User: What is the target, and where does the nanobody sit on it?

Target: MLESGRAEQIISRVRAVPAGFVSTYGDLCPGAPRAAGRALAECEDPSLPWQRIVRADGSLAKGSRQRRLLIAEGVPFRGRRVEMDVARVPAEALDQLASDLEHADPARGTR

Starting nanobody: QVQLVESGGGLVQPGRSLRLSCAASGYPFFFNTMAWYRQAPGKQRELVASITWDGSTDYADSVKGRFTISRDNGKNTVYLQMNSLKPEDTAVYYCNVGRNRYWGQGTQVTVSS

Co-folded model of the target and the binder:
């Protein structure tokens, strides 16, 4: 069972990934990417942008449904893999983006 | 469709300044390193300056102190301020985003009496 504080932090990072971009499981939880995958699987929020989380090599855990969602968002691909040199949000940016969202969206920050 | 469009090149006398711009469209390159390269006739293309998403910069030794790279993420644009231009700066200047992925068509800079 995943620690609720760690799971909450992981989910906050996922919410911060903007449309057109991706992050990796390792970016969400450095040193413990499987914990990130578990947090995504256990999250019941239907609005969570889970499709924006990909493997380090740009491959997709959820197959063609994930691919169709990412293409619709404008994420670039090279073959079956996301073009990670272009579309990946830097790991060090995720917490800053999550903090920026909280301050720019008072409803999100006060929930 | 991604496009990179350079502007601001031209013919100038030594010691003058030029400001290059590169406007990107078709994808928001917010988190990518943006860079300027140049290629003089008969020479290999070389990195001039780069700027990361968070503003960290790197410069070729030959341009340090004279050139300044900057970016405006709201405009999806990267700039190169080129001061104290020398004839040796004469080249086609190319905008690059995403390492080797996207290149502009280039803008000619000529520094000559």
């Amino acid at each position: 069972m995943l620690e609720s504080g760690r799971a909450e932090q992981i989910i906050s990072r996922v919410r911060a990934v903007p449309a057109g971009f991706v992050s990796t499981y390792g970016d969400l939880c450095p040193g413990a990417p499987r914990a990130a995958g578990r947090a995504l699987a256990e999250c019941e929020d239907p609005s969570l942008p889970w499709q924006r989380i990909v493997r380090a090599d740009g491959s997709l855990a959820k197959g063609s449904r994930q691919r169709r969602l990412l293409i619709a968002e404008g994420v670039p691909f090279r073959g079956r893999r996301v073009e990670m040199d272009v579309a990946r949000v830097p790991a060090e940016a995720l917490d800053q983006l999550a903090s920026d969202l909280e301050h720019a969206d008072p409803a999100r920050g006060t929930r | 469709q991604v496009q990179l469009v350079e502007s601001g090149g031209g013919l100038v006398q030594p010691g003058r300044s030029l400001r290059l711009s590169c406007a990107a469209s078709g994808y928001p390159f917010f988190f990518n390193t943006m860079a300027w390269y140049r290629q003089a006739p008969g020479k290999q293309r070389e990195l001039v300056a780069s700027i990361t998403w968070d503003g960290s910069t790197d410069y070729a030794d030959s341009v340090k102190g004279r050139f300044t790279i900057s970016r405006d993420n709201g405009k999806n644009t990267v700039y190169l301020q080129m001061n104290s231009l020398k004839p040796e700066d004469t080249a086609v200047y190319y905008c690059n985003v995403g390492r080797n992925r996207y290149w502009g068509q280039g803008t000619q800079v000529t520094v000559s009496s």

Model: The target is a cysteine methyltransferase from Actinomycetota, possibly a single domain of it. The site combines a largely hydrophobic surface, including target F21, P76, V86, V89, P90, A93 and L97, with charged residues such as R78, E83 and D85. Numbering runs sequentially along each chain, without an antibody scheme. All structures and binding effects here are computed, not measured in a laboratory.

User: What happens with F31I and G98N in the nanobody?

Model: The mutant comes out far behind the starting design in the prediction. Binder F31, in CDR1, lies against target F21, V89, P90, A93 and L97, while G98, in CDR3, just grazes target D85 and V86. The mutant has no reliable placement, so its contacts are unknown and neither change can be singled out.

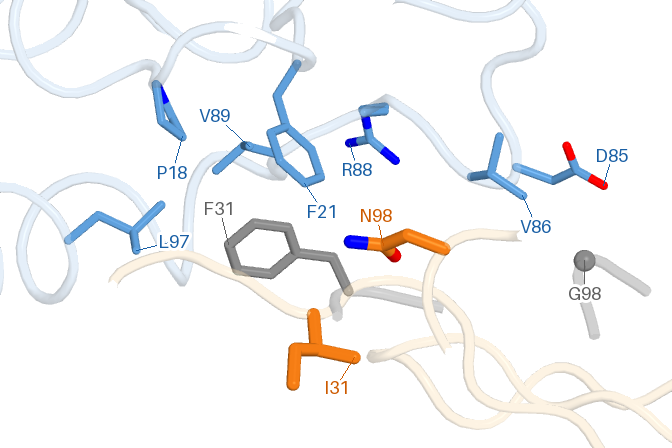
F31I and G98N near target F21, D85, V86 and V89, with old side chains gray, new ones orange and target residues blue. Throughout, dashed lines are the polar contacts of just the one model drawn; only those that persist from model to model count as bonds in the text.

User: And Y27N with F31Y?

Model: Predicted affinity is much lower, with no dependable pose. Binder Y27, in CDR1, hydrogen-bonds to the backbone of target G20 and rests on F21, P76 and V86. Asparagine gives up that ring and its reach, while tyrosine at 31 brings a hydroxyl to a nonpolar patch. Either could be costly.

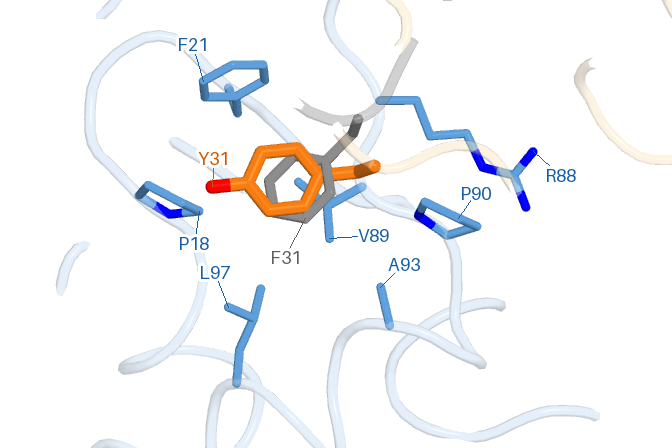
F31Y beside target F21, V89, P90, A93 and L97.

User: What does F29S do alone?

Model: It is expected to reduce affinity sharply. Binder F29, in CDR1, leans on target V86, and with serine the binding position becomes uncertain. The large ring may supply hydrophobic contact or help shape the loop.

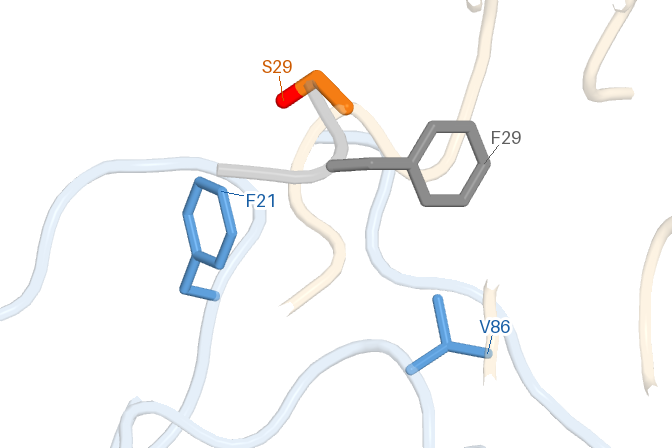
F29S, overlaid on the starting pose, near target F21 and V86.

User: How about Y27W?

Model: The modelled interface deteriorates severely, and no trustworthy arrangement emerges. Tryptophan is aromatic too, but it is bulkier and lacks the hydroxyl, so it probably cannot reproduce tyrosine's fit between target G20, F21, P76 and V86.

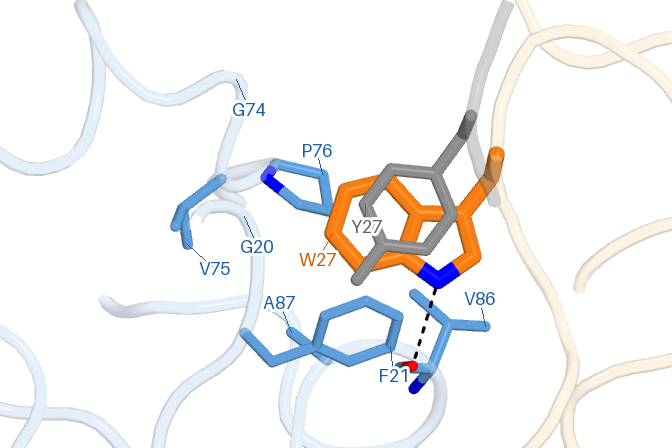
Y27W among target G20, F21, P76 and V86.

User: And F31I by itself?

Model: Predicted affinity is far lower, again without a settled pose. This change alone could therefore account for the first mutant's result. Isoleucine is hydrophobic but shorter and branched, and presumably cannot cover the patch from target F21 to L97 as a flat ring does.

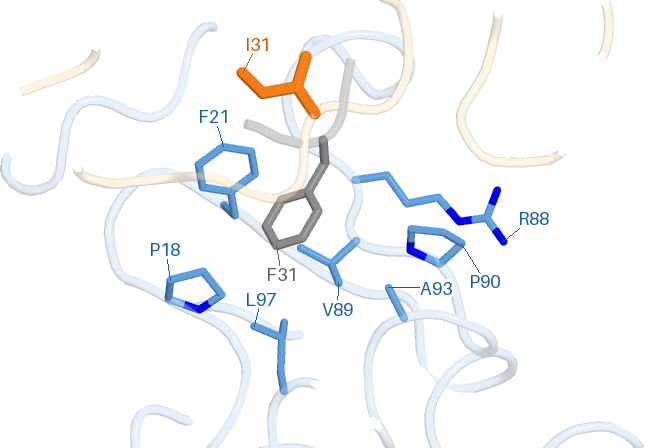
F31I facing target F21, V89, P90, A93 and L97.

User: What about R101Y?

Model: It falls far behind in the prediction. Binder R101, in CDR3, touches target V86 and sits near the similarly charged R78. Removing that repulsion might seem helpful, yet the mutant cannot be placed with confidence. The starting contacts do not explain so large a loss.

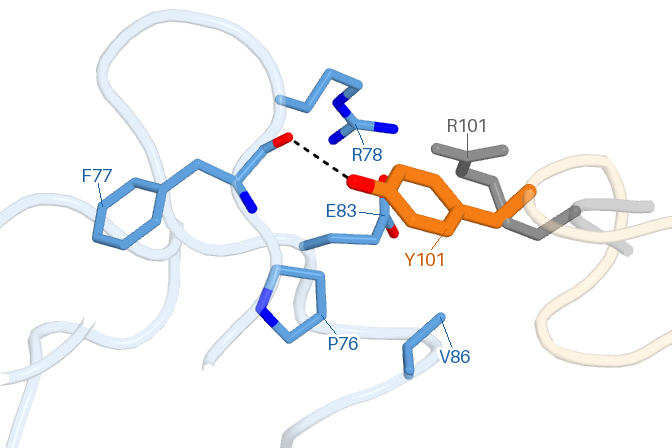
R101Y near target R78, E83 and V86.

User: What if F29S is paired with F30V?

Model: The modelled interface deteriorates greatly, leaving the pose unresolved. Binder F29 contacts target V86, whereas F30 only brushes F21. Since F29S alone does similar damage, this says little about valine at 30.

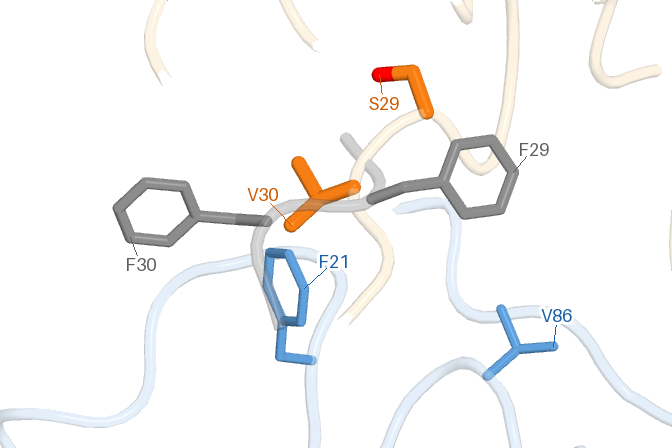
F29S and F30V, overlaid on the starting pose, near target F21 and V86.

User: And Y27T with F31I?

Model: A large drop in affinity is expected, and no credible pose is found. Both rings flanking target F21 give way to short, branched side chains. F31I is already damaging alone, so threonine's share is unknown.

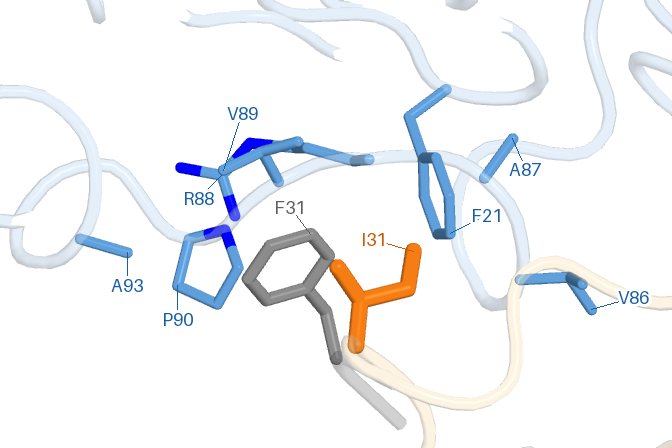
F31I, overlaid on the starting pose, by target F21, V89, P90 and A93.

User: How do D54S and R99S fare?

Model: They come out ahead in the prediction, and this mutant becomes the running best. Binder position 54, in CDR2, has no consistent target contact before or after. R99, in CDR3, skims target D85, and serine loses that touch. Elsewhere, binder R101 gains contact with target E83. The benefit may be indirect, and cannot be assigned to either change.

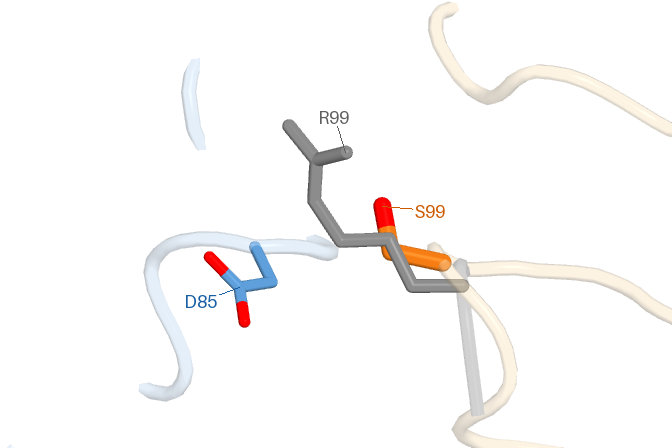
R99S near target D85.

User: On that background, what do R101G and Y102F do?

Model: Predicted affinity is much lower than for the running best. There, binder R101 forms a salt bridge with target E83, while glycine merely grazes R78 and D85. Binder 102 rests on target V86 as either tyrosine or phenylalanine. The lost salt bridge is the likelier cause, though the changes are not separated.

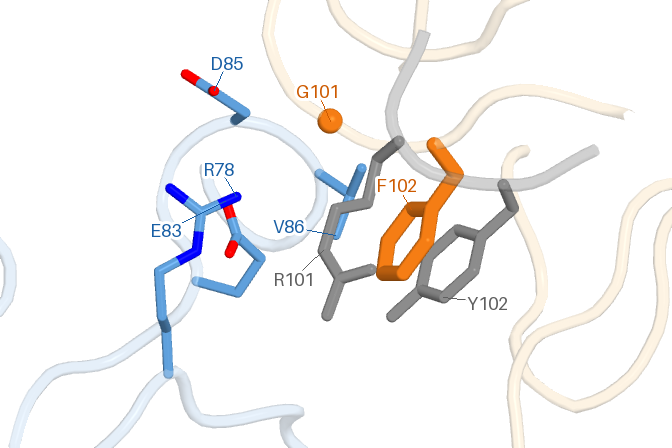
R101G and Y102F beside target R78, E83, D85 and V86.

User: What about P28N with G98L?

Model: The pair comes out far behind in the prediction, with no reliable placement. Binder P28 sits against target F21, and G98 lightly touches V86. Losing proline could loosen CDR1, or leucine could crowd the interface.

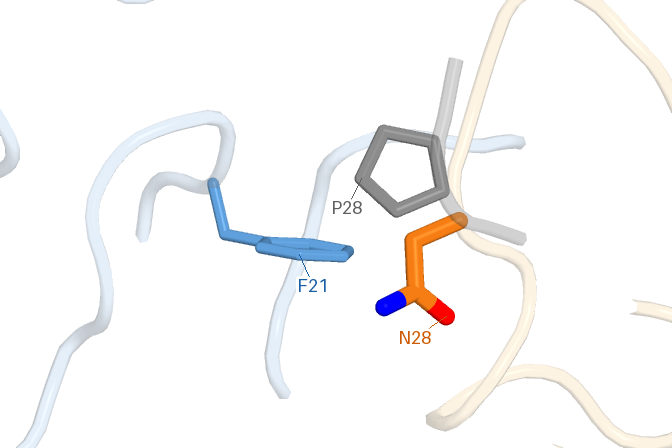
P28N next to target F21.

User: And Y27E with W53L?

Model: These are expected to reduce affinity greatly, and the pose is uncertain. In the running best, binder Y27 bonds to the target G20 backbone and touches F21, P76, V86 and A87, while W53, in CDR2, covers P90 and A93. Glutamate brings charge to a nonpolar surface and leucine offers less area, so both are plausible causes.

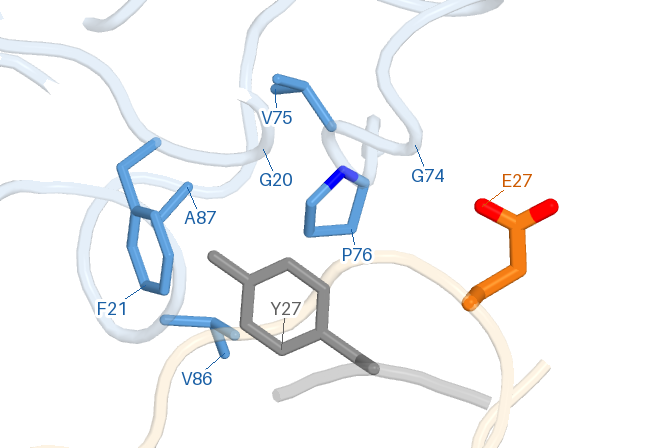
Y27E, overlaid on the running best's pose, among target G20, F21, P76 and V86.

User: What does F30W do?

Model: The modelled interface improves, making this the running best. Binder F30 by now rests on target F21. Tryptophan keeps that contact and also reaches P18, so its larger ring probably buries more hydrophobic surface.

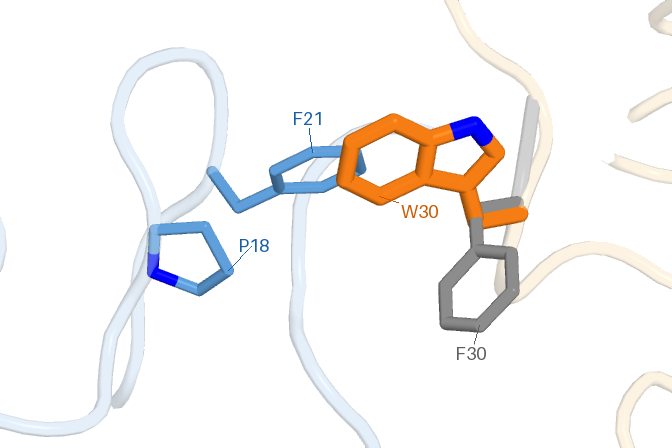
F30W beside target P18 and F21.

User: And G98A with S99R?

Model: Predicted affinity is higher, and both changes carry forward. Binder G98 has no persistent target contact at this stage, while alanine lightly touches V86. Position 99 returns to arginine, with no steady contact either way, and binder F29 loses its contact with target V86. Alanine may stiffen CDR3, but the contacts hardly explain the gain, and neither change is isolated.

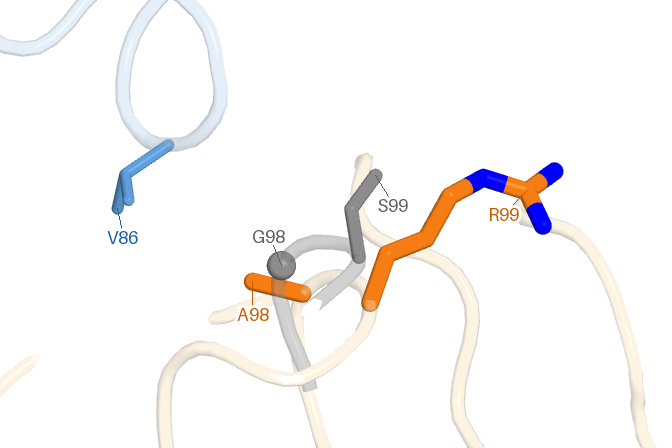
G98A and S99R near target V86.

User: What about F31I with N32L?

Model: The modelled interface deteriorates badly and has no dependable pose. Binder N32, in CDR1, hydrogen-bonds to the backbone of target D85 and V86, which a leucine side chain cannot do. Losing F31's ring may be enough by itself, however.

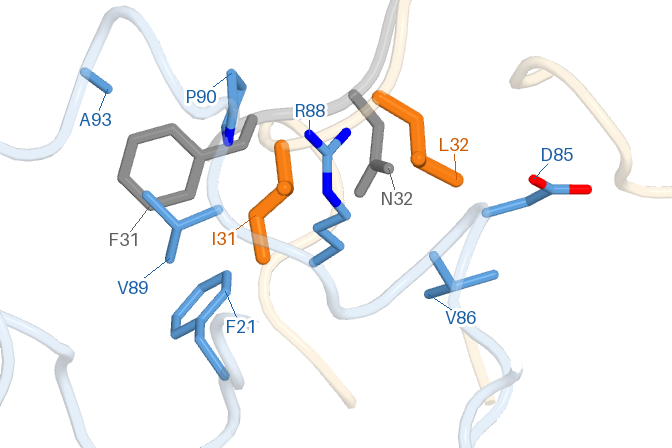
F31I and N32L, overlaid on the running best's pose, near target F21, D85, V86 and V89.

User: And Y27L with R101L?

Model: This mutant lands far behind in the prediction and cannot be positioned reliably. Leucine side chains can supply neither Y27's hydrogen bond to target G20 nor R101's salt bridge to E83. Hydrophobicity alone appears insufficient, though the two losses cannot be apportioned.

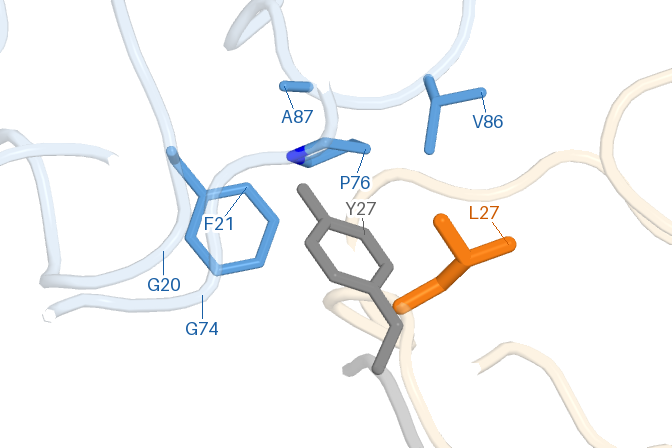
Y27L, overlaid on the running best's pose, by target G20, F21, P76 and V86.

User: Which design is best overall?

Model: The one carrying D54S, F30W and G98A, with R99 restored. It comes out far ahead of the start in the prediction, with a confidently modelled interface.

Final nanobody: QVQLVESGGGLVQPGRSLRLSCAASGYPFWFNTMAWYRQAPGKQRELVASITWSGSTDYADSVKGRFTISRDNGKNTVYLQMNSLKPEDTAVYYCNVARNRYWGQGTQVTVSS

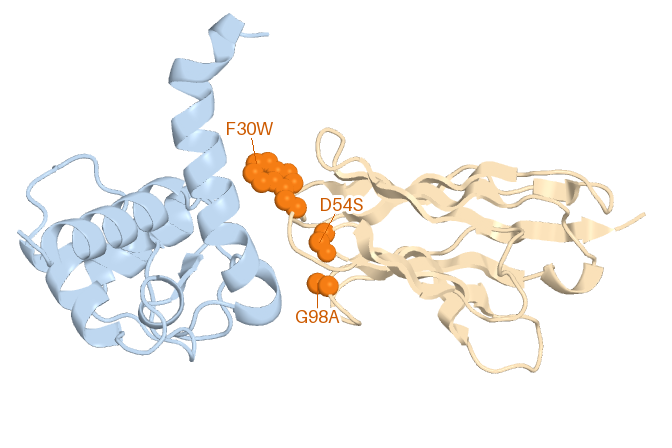
The final complex, with the target pale blue, the binder pale orange and side chains that differ from the start as orange spheres.

User: What does this target want from a binder?

Model: The predictions favor an aromatic CDR1 gathered around target F21: tyrosine at binder 27 to reach the G20 backbone, tryptophan at 30 to reach P18, and phenylalanine at 31 across V89, P90, A93 and L97. They also favor arginine at 101, paired with target E83 despite nearby R78.

Binder P28 on target F21, N32 bonding to the D85 and V86 backbone, W53 on P90, E92 and A93, and Y102 on V86 complete the interface, though none is tested alone. Serine at 54 and alanine at 98 are compatible, with unproven individual benefits.

The clearest changes to avoid are Y27W, F29S, F31I and R101Y, each expected to reduce affinity greatly in the starting design. Being aromatic or hydrophobic is apparently not enough here, as each side chain also needs the shape and polar groups that suit its patch.